# Nanobody mutations against a Weaselvirus tail assembly chaperone

A tryptophan projects from a helix of the target, a tail assembly chaperone from an unclassified Weaselvirus, with leucines and charged side chains nearby. A nanobody is designed against this surface. All structures and outcomes here come from computation, and none has been measured.

The target sequence, possibly one domain of the protein: MKNIALMKQIRERITNDPNSLDMDIWSNDCGTVACIAGHAGIIEKEVVYWSSAYTMTPITDESWTELGARLLGVDEETADFWFHETDNQGALEILDAFIAGEEIDILEVVRETKARQWLEFSDALDEDFDA

The starting nanobody: QVQLQESGGGLVQAGGSLRLSCAASAANFKFDVMGWYRQAPGKERAAAAAATVGGTTFAADSVKGRFTISRDNAKNTVYLQMNSLKPEDTAVYYCAALYLGGGYEYYWGQGTQVTVSS

Structure prediction before any mutation:
């Protein structure tokens, strides 16, 4: 069951500070900038700063994806696409749709993210160009 | 196994039109994103247009209004209609495709030359 209350808390943090969302990282060192799963872990106090490694990490032995999926009440496939494969725009679109109880095609959001990235970066696929 | 083959390139006068096609062979799945990149002499490769299997299209600012991307999902084929061609459009045009299944597989064609004479 989706954790709408937690999703609303995450949305409020991002509304109050739009720069706090960064889908390229799990969390910065002080927990002020994070992806969706990172915000979930910070709000629920299930992450800790690991000073010897200079990184935030889940308190449990879960991966970030597993932690976010459990806390937000989404299956791991949804979490994989949402947390790993969307940009800030796509991640908020999914979050807002879940809060509103609206259907959303997660995979199409990922496709649109990838297409935006293709247009933003001239060499995004250069390493695979001979395949 | 999977191959992308471009066709439709060639020489055309400025103001003319060309239609590029790219067909996938040996794929028993639909590509999640298909698109076109181009590389002009002495330049970095840049995206021209992309289309999702869901029907959303994107185009680079330099070609908006002149190039139209379309797909036939049943044939795993993508097209690029290029109108009002300029000498600056001279480039090798590469078909590209993304399959999200199986760990994200990227595919490239071998390219087709488009030359726009003034």
């Amino acid at each position: 069951m989706k954790n709408i209350a937690l999703m609303k808390q995450i949305r409020e943090r991002i509304t109050n500070d739009p720069n706090s969302l960064d889908m390229d990282i799990w969390s910065n060192d002080c927990g002020t900038v994070a992806c969706i799963a990172g915000h979930a872990g910070i709000i629920e106090k299930e992450v800790v700063y690991w000073s010897s490694a200079y990184t935030m990490t889940p308190i449990t032995d879960e991966s970030w994806t597993e932690l976010g999926a459990r806390l937000l009440g989404v299956d791991e496939e949804t979490a994989d696409f949402w947390f790993h494969e969307t940009d800030n725009q796509g991640a908020l679109e999914i979050l807002d749709a879940f809060i509103a109880g609206e259907e959303i095609d997660i995979l199409e959001v990922v496709r649109e993210t990838k297409a935006r990235q293709w247009l933003e970066f001239s060499d995004a696929l250069d390493e695979d160009f001979d395949a | 196994q999977v191959q992308l083959q471009e066709s439709g390139g060639g020489l055309v006068q400025a103001g003319g039109s060309l239609r590029l096609s790219c067909a996938a062979s040996a794929a028993n799945f639909k590509f999640d994103v298909m698109g076109w990149y181009r590389q002009a002499p002495g330049k970095e490769r840049a995206a021209a247009a992309a289309a999702t299997v869901g029907g959303t299209t994107f185009a680079a600012d330099s070609v908006k209004g002149r190039f139209t991307i379309s797909r036939d999902n049943a044939k795993n084929t993508v097209y690029l209609q290029m109108n009002s061609l300029k000498p600056e459009d001279t480039a090798v045009y590469y078909c590209a495709a993304l399959y999200l299944g199986g760990g994200y597989e990227y595919y490239w064609g071998q390219g087709t030359q488009v030359t726009v004479s003034s």

Numbering runs sequentially along each chain, without an antibody scheme. Every mutation is in the nanobody, whose three binding loops are CDR1, CDR2 and CDR3. Each mutant is built from and compared with the reference, the best design so far.

## Gly35→Ser, Val53→Tyr, Gly55→Asp and Phe58→Arg

What do one CDR1 and three CDR2 mutations do together? They are predicted to be neutral, and the reference stays.

The nanobody adopts a different pose. Phe58 lies against the target's Glu112, Ala115 and Leu119, whereas Arg58 hydrogen-bonds to the backbone of Leu119 and Glu120. Tyr53 loses valine's contact with the target's Arg111, and Ser35 and Asp55 contribute little. New contacts seem to offset lost ones.

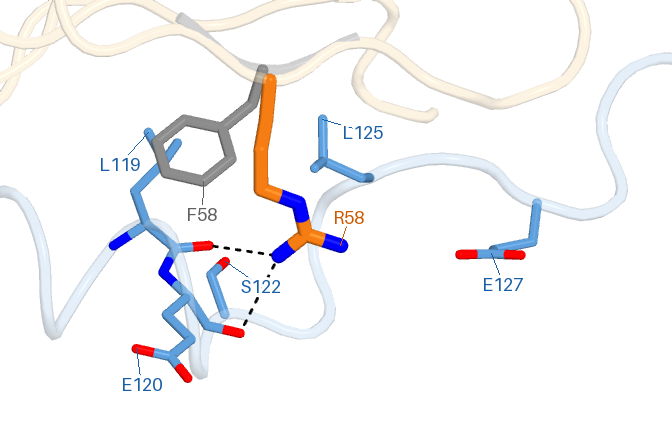
Phe58→Arg near the target's Leu119, Glu120 and Leu125, with the old side chain gray, the new one orange and target residues blue. Only one of the repeated predictions is pictured each time, with dashes for its possible hydrogen bonds; the description keeps to bonds found in a majority of the models.

## Gly35→Ala and Tyr106→Thr

How does a methyl group added in CDR1 combine with a ring removed from CDR3? The pair is expected to enhance affinity and becomes the reference.

Gly35 only grazes the target's Trp118, but alanine rests against it. Thr106 gives up tyrosine's contact with the target's Leu125 and just reaches Trp118. A closer fit around the tryptophan may explain the gain, though neither mutation is tested alone.

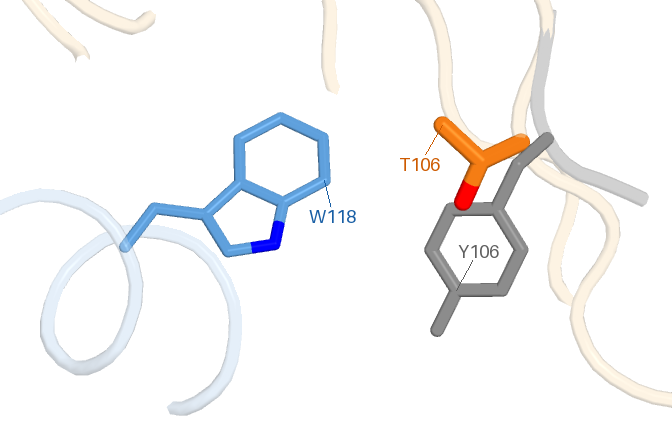
Tyr106→Thr beside the target's Trp118.

## Ala59→Leu and Leu98→Ile

Is there room for leucine in CDR2 and a leucine isomer in CDR3? The predicted effect is strongly negative.

In the reference, Leu98 lies against the target's Lys114 and Trp118, while Ala59 only brushes Leu119. The mutant cannot be placed reliably, so its contacts are unknown. Isoleucine branches nearer the backbone and may fit the tryptophan poorly, but Leu59 could also be responsible.

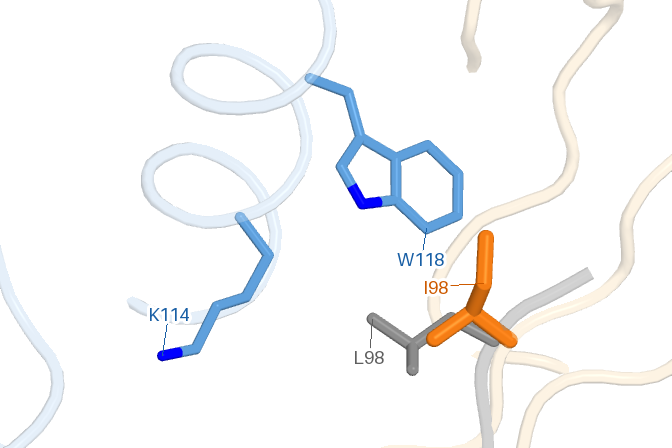
Leu98→Ile with the target's Lys114 and Trp118.

## Asp32→Leu, Val53→Thr, Thr56→Ser and Ala59→Pro

What follows from an uncharged position 32 in CDR1 and three CDR2 mutations? They are predicted to destabilize the complex severely, leaving no dependable pose.

Asp32 forms a salt bridge with the target's Arg111, which leucine cannot do, and Val53 touches the same arginine. Serine keeps the hydroxyl that Thr56 offers the target's Glu108 and Glu112. The lost charge is a plausible cause, as is proline's constraint on the backbone.

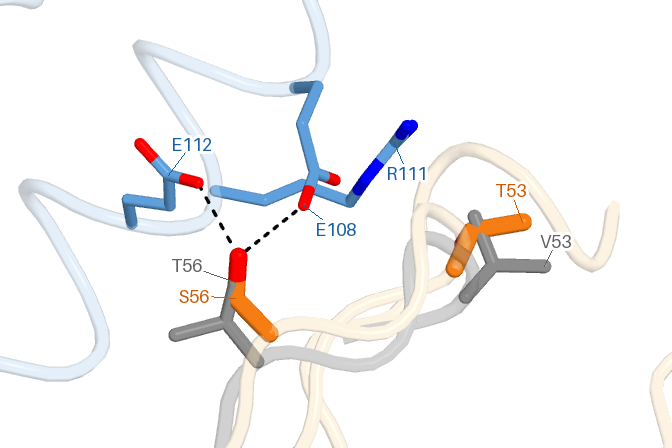
Thr56→Ser and Val53→Thr near the target's Glu108, Arg111 and Glu112.

## Val33→Ala and Gly54→Tyr

Can CDR1 lose bulk while CDR2 gains it? This mutant is expected to reduce affinity sharply, and its position on the target is uncertain.

Val33 touches the target's Arg111, Ala115 and Trp118, a span alanine probably cannot fill. Gly54 hydrogen-bonds through its backbone to the target's Glu108, and tyrosine may disfavor the loop shape that allows this.

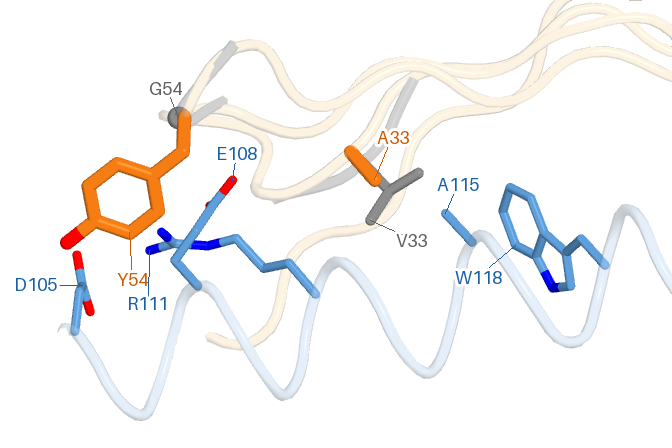
Gly54→Tyr and Val33→Ala near the target's Glu108, Arg111, Ala115 and Trp118.

## Val33→Met and Leu100→Phe

What about larger hydrophobic residues in CDR1 and CDR3? They are predicted to be highly deleterious, with no clear binding arrangement.

Methionine may crowd valine's place beside the target's Trp118, and phenylalanine alters Leu100's contact with the target's Leu107. With both alanine and methionine faring badly, position 33 may need valine's size, although each comes with another mutation.

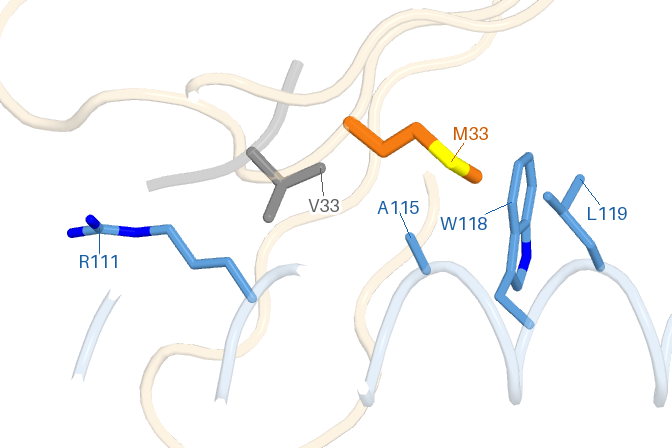
Val33→Met among the target's Arg111, Ala115, Trp118 and Leu119.

## Leu98→Arg and Leu100→Ile

How does CDR3 respond when both leucines are replaced? The predicted effect is very negative, and no credible pose emerges.

Arginine puts a positive charge where leucine meets the target's Lys114 and Trp118, so repulsion from the lysine is possible. Ile100 is the milder change chemically, but its share is unknown.

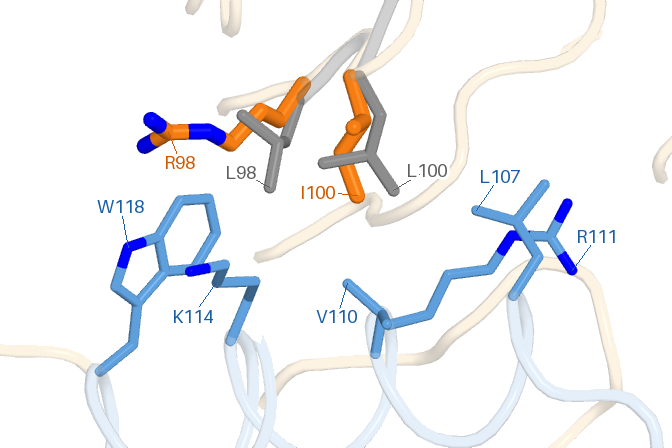
Leu98→Arg and Leu100→Ile near the target's Leu107, Lys114 and Trp118.

## Thr52→Val, Val53→Tyr, Gly55→Lys and Tyr104→Leu

What happens when three CDR2 mutations join one in CDR3? Together they are predicted to destabilize the complex greatly.

Thr52 hydrogen-bonds to the target's Glu108 and Tyr104 to its Glu85, and both replacements lack the necessary hydroxyl. Tyr53 and Lys55 also add bulk near the target's Arg111 and Glu108. Without a trustworthy pose, these possible causes cannot be separated.

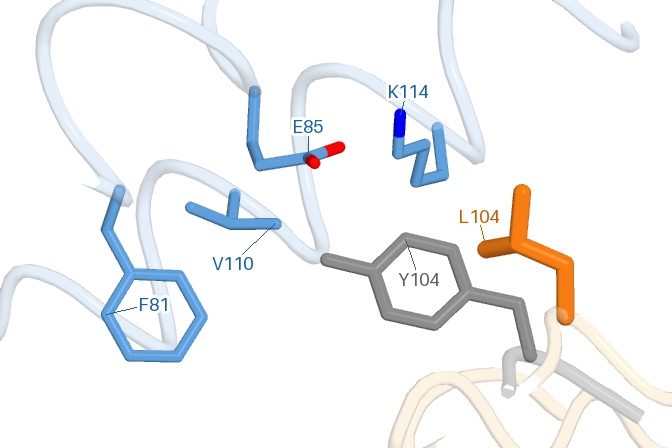
Tyr104→Leu near the target's Phe81, Glu85, Val110 and Lys114.

## Phe58→Tyr and Gly103→Ile

What comes of an extra hydroxyl in CDR2 and an isoleucine in CDR3? The mutant is expected to reduce affinity.

Tyr58 keeps phenylalanine's contacts with the target's Ala115, Arg116 and Leu119 and gains a hydrogen bond to Arg116, but loses Glu112. Position 103 makes no lasting contact either way. The contacts do not clearly explain the decline, which might come from stiffening CDR3.

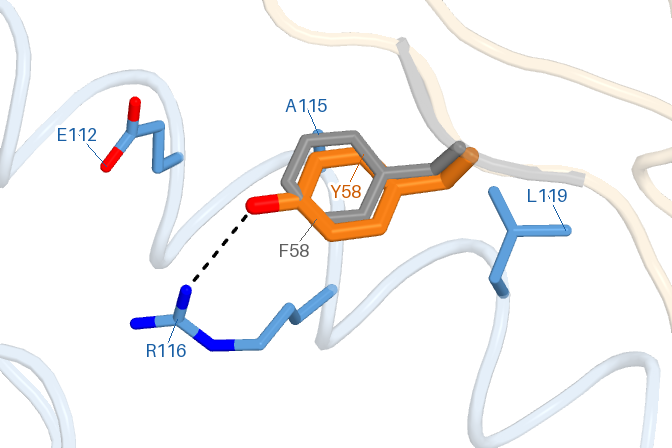
Phe58→Tyr with the target's Glu112, Ala115, Arg116 and Leu119.

## Asp32→Glu and Phe58→Leu

Are a longer acid in CDR1 and a smaller hydrophobe in CDR2 equivalent to the originals? They are predicted to be deleterious.

Glu32 preserves the salt bridge to the target's Arg111. Leu58 still meets the target's Ala115, Arg116 and Leu119 but no longer Glu112. In this pose, a ring may cover the helix better, though the longer acid could carry its own cost.

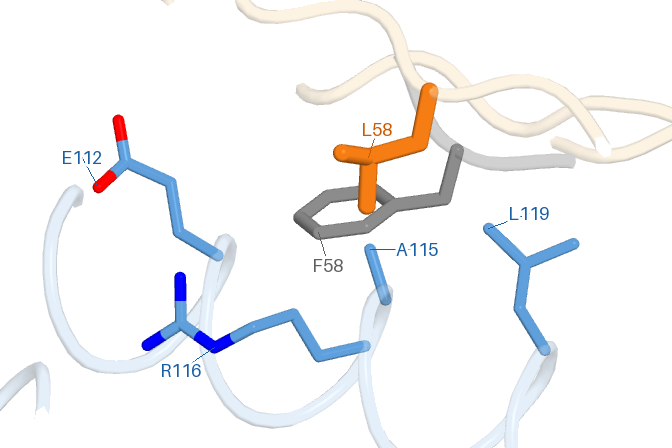
Phe58→Leu with the target's Glu112, Ala115, Arg116 and Leu119.

## Ala35→Leu and Thr52→Lys

How do longer side chains fare in CDR1 and CDR2? A steep loss of affinity is expected, and the pose is unresolved.

Ala35 already touches the target's Trp118, so leucine may not fit. Lysine could in principle pair with the target's Glu108 or Glu112, but it replaces a compact hydrogen-bonding threonine right beside the positive Arg111.

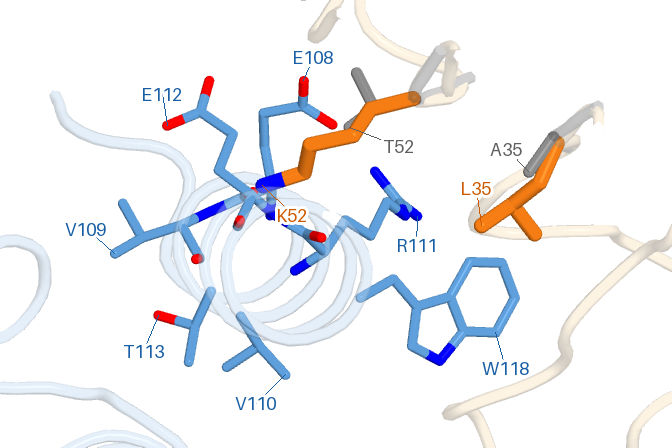
Thr52→Lys and Ala35→Leu near the target's Glu108, Arg111, Glu112 and Trp118.

## Asp32→Gln, Thr52→Ile, Thr56→Lys and Leu98→Asp

What if all three loops change at once? These mutations are predicted to be severely deleterious, giving no reliable placement.

They remove the charge facing the target's Arg111 and both threonine hydroxyls facing its Glu108. They also put an acid where leucine covers the target's Trp118. Any of these could account for the result.

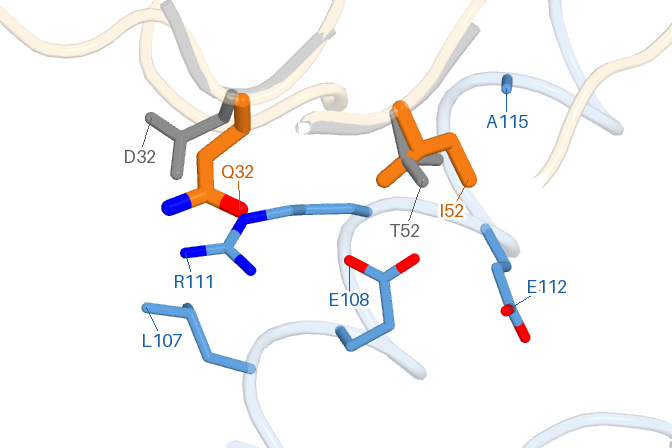
Thr52→Ile and Asp32→Gln near the target's Glu108, Arg111 and Glu112.

## Ala50→Leu and Val53→Leu

What do two leucines bring to CDR2? They are predicted to stabilize the complex, and this mutant becomes the reference.

Ala50 scarcely reaches the target, whereas Leu50 contacts its Ala115, Trp118 and Leu119. Leu53 keeps valine's contact with the target's Arg111. The added packing may help, but it comes with losses: Val33 leaves the target's Trp118, and Phe58 leaves its Leu119.

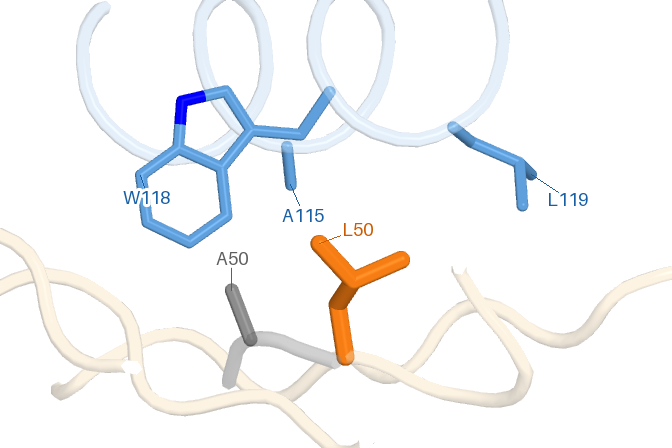
Ala50→Leu with the target's Ala115, Trp118 and Leu119.

## Thr56→Lys, Phe58→Tyr, Tyr99→Lys and Tyr104→Asp

How do three new charges and a tyrosine affect CDR2 and CDR3? The predicted effect is neutral, so the reference stands.

Lys56 loses threonine's hydrogen bonds to the target's Glu108 and Glu112. Asp104 trades tyrosine's bond to the target's Glu85 for a salt bridge with Lys114, while sitting near Glu85's like charge. Tyr58 matches phenylalanine's contacts, position 99 stays uninvolved, and Leu100 settles against the target's Val110 and Lys114. Gains and losses appear to cancel.

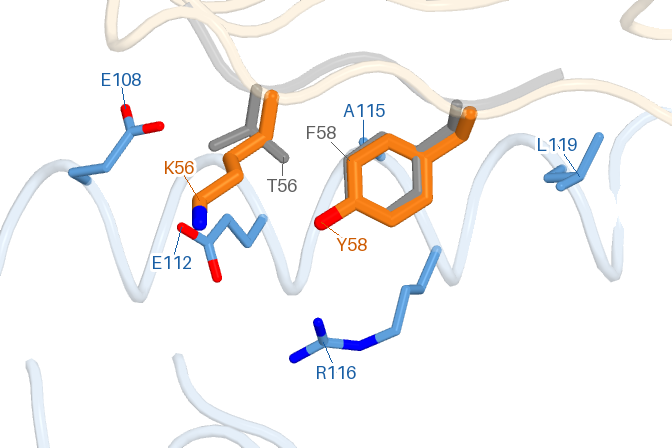
Phe58→Tyr and Thr56→Lys near the target's Glu108, Glu112, Ala115 and Arg116.

## Leu50→Ala and Thr56→Ser

Does trimming two CDR2 side chains matter? Affinity is expected to remain about the same, and the reference is kept.

Ser56 preserves both hydrogen bonds to the target's glutamates. Ala50 gives up leucine's packing, but Val33 regains the target's Trp118 and Phe58 its Leu119. Neighbors seem to compensate, suggesting that Leu50 is dispensable.

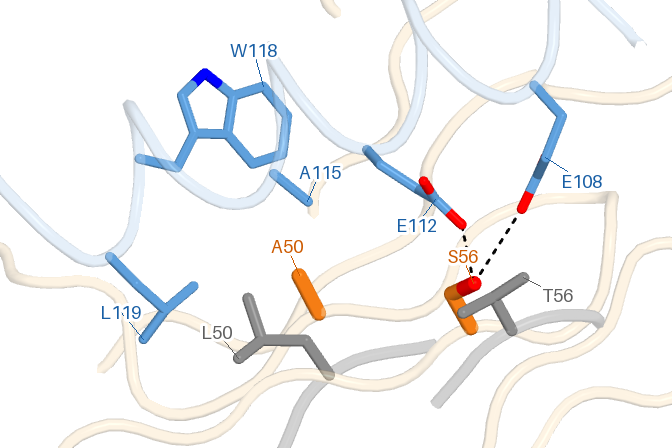
Thr56→Ser and Leu50→Ala near the target's Glu108, Glu112, Trp118 and Leu119.

## Asn28→Gly, Ala35→Gly, Leu50→Ala and Leu100→Glu

What results from three smaller residues in CDR1 and CDR2, plus an acid in CDR3? The combination is predicted to be beneficial and becomes the reference.

Gly35 eases away from the target's Trp118 while Ala50 still touches it, and Val33 and framework Ala47 gain contact with the ring. Glu100 meets the target's Phe81, replacing leucine's faint contacts around Val110 and Arg111. Tyr104 loses its hydrogen bond, and position 28 stays out of the interface. The tryptophan may sit more comfortably, but no single mutation can be credited.

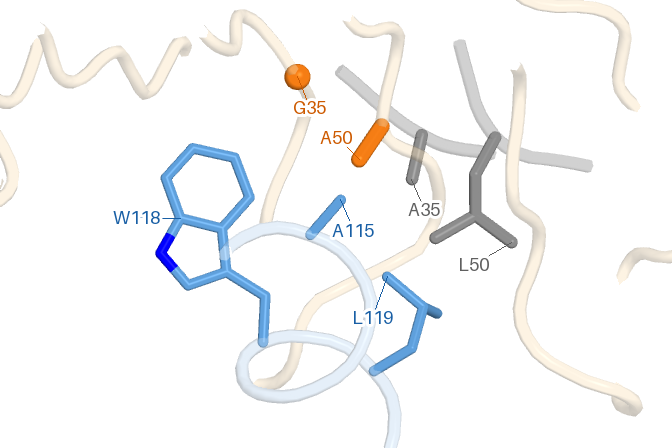
Leu50→Ala and Ala35→Gly near the target's Ala115, Trp118 and Leu119.

## Gly35→Tyr and Thr106→Ile

How do a ring in CDR1 and a nonpolar residue in CDR3 combine? The predicted effect is strongly negative.

Tyr35 reaches the target's Trp118, but the pose shifts, and Val33, Ala96 and Leu98 all lose that ring. In the reference, Thr106 hydrogen-bonds to the tryptophan, whereas isoleucine makes no stable contact. One new contact apparently displaces several others.

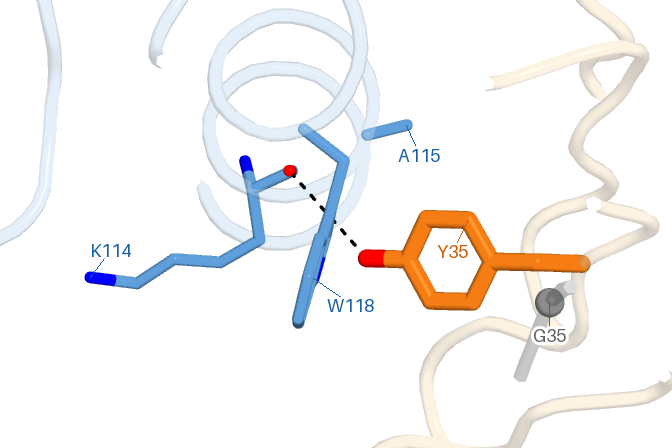
Gly35→Tyr near the target's Lys114, Ala115 and Trp118.

## The resulting design

The best design differs from the start by Asn28→Gly, Val53→Leu, Leu100→Glu and Tyr106→Thr. It is predicted to be far more favorable, with a confidently modelled interface.

Its sequence: QVQLQESGGGLVQAGGSLRLSCAASAAGFKFDVMGWYRQAPGKERAAAAAATLGGTTFAADSVKGRFTISRDNAKNTVYLQMNSLKPEDTAVYYCAALYEGGGYETYWGQGTQVTVSS

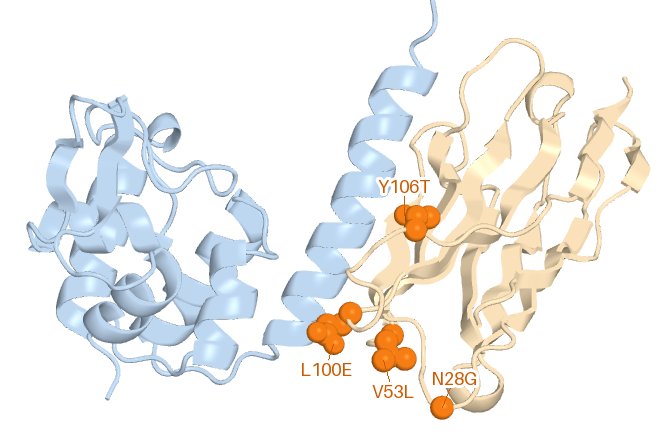
The final complex, with the target pale blue, the nanobody pale orange and side chains that differ from the start as orange spheres.

## What this target wants from a binder

The predictions favor enclosing the target's Trp118 with modestly sized side chains: Val33, Ala47, Ala50, Ala96 and Leu98, along with framework Tyr37 and a hydrogen bond from Thr106. Position 35 does best as glycine or alanine, while position 50 also accepts leucine.

Along the same helix, they favor Asp32 and a hydrophobic residue at 53 against the target's Arg111. Its Glu108 and Glu112 suit Thr52, the Gly54 backbone and a small hydroxyl residue at 56. An aromatic ring at 58 covers the target's Ala115, Arg116 and Leu119, while positions 100 and 104 allow more variety.

The predictions disfavor bulk at 35, loss of the acid at 32, and replacement of Val33, Thr52 or Leu98. Because every mutant combines mutations, these preferences remain inferences.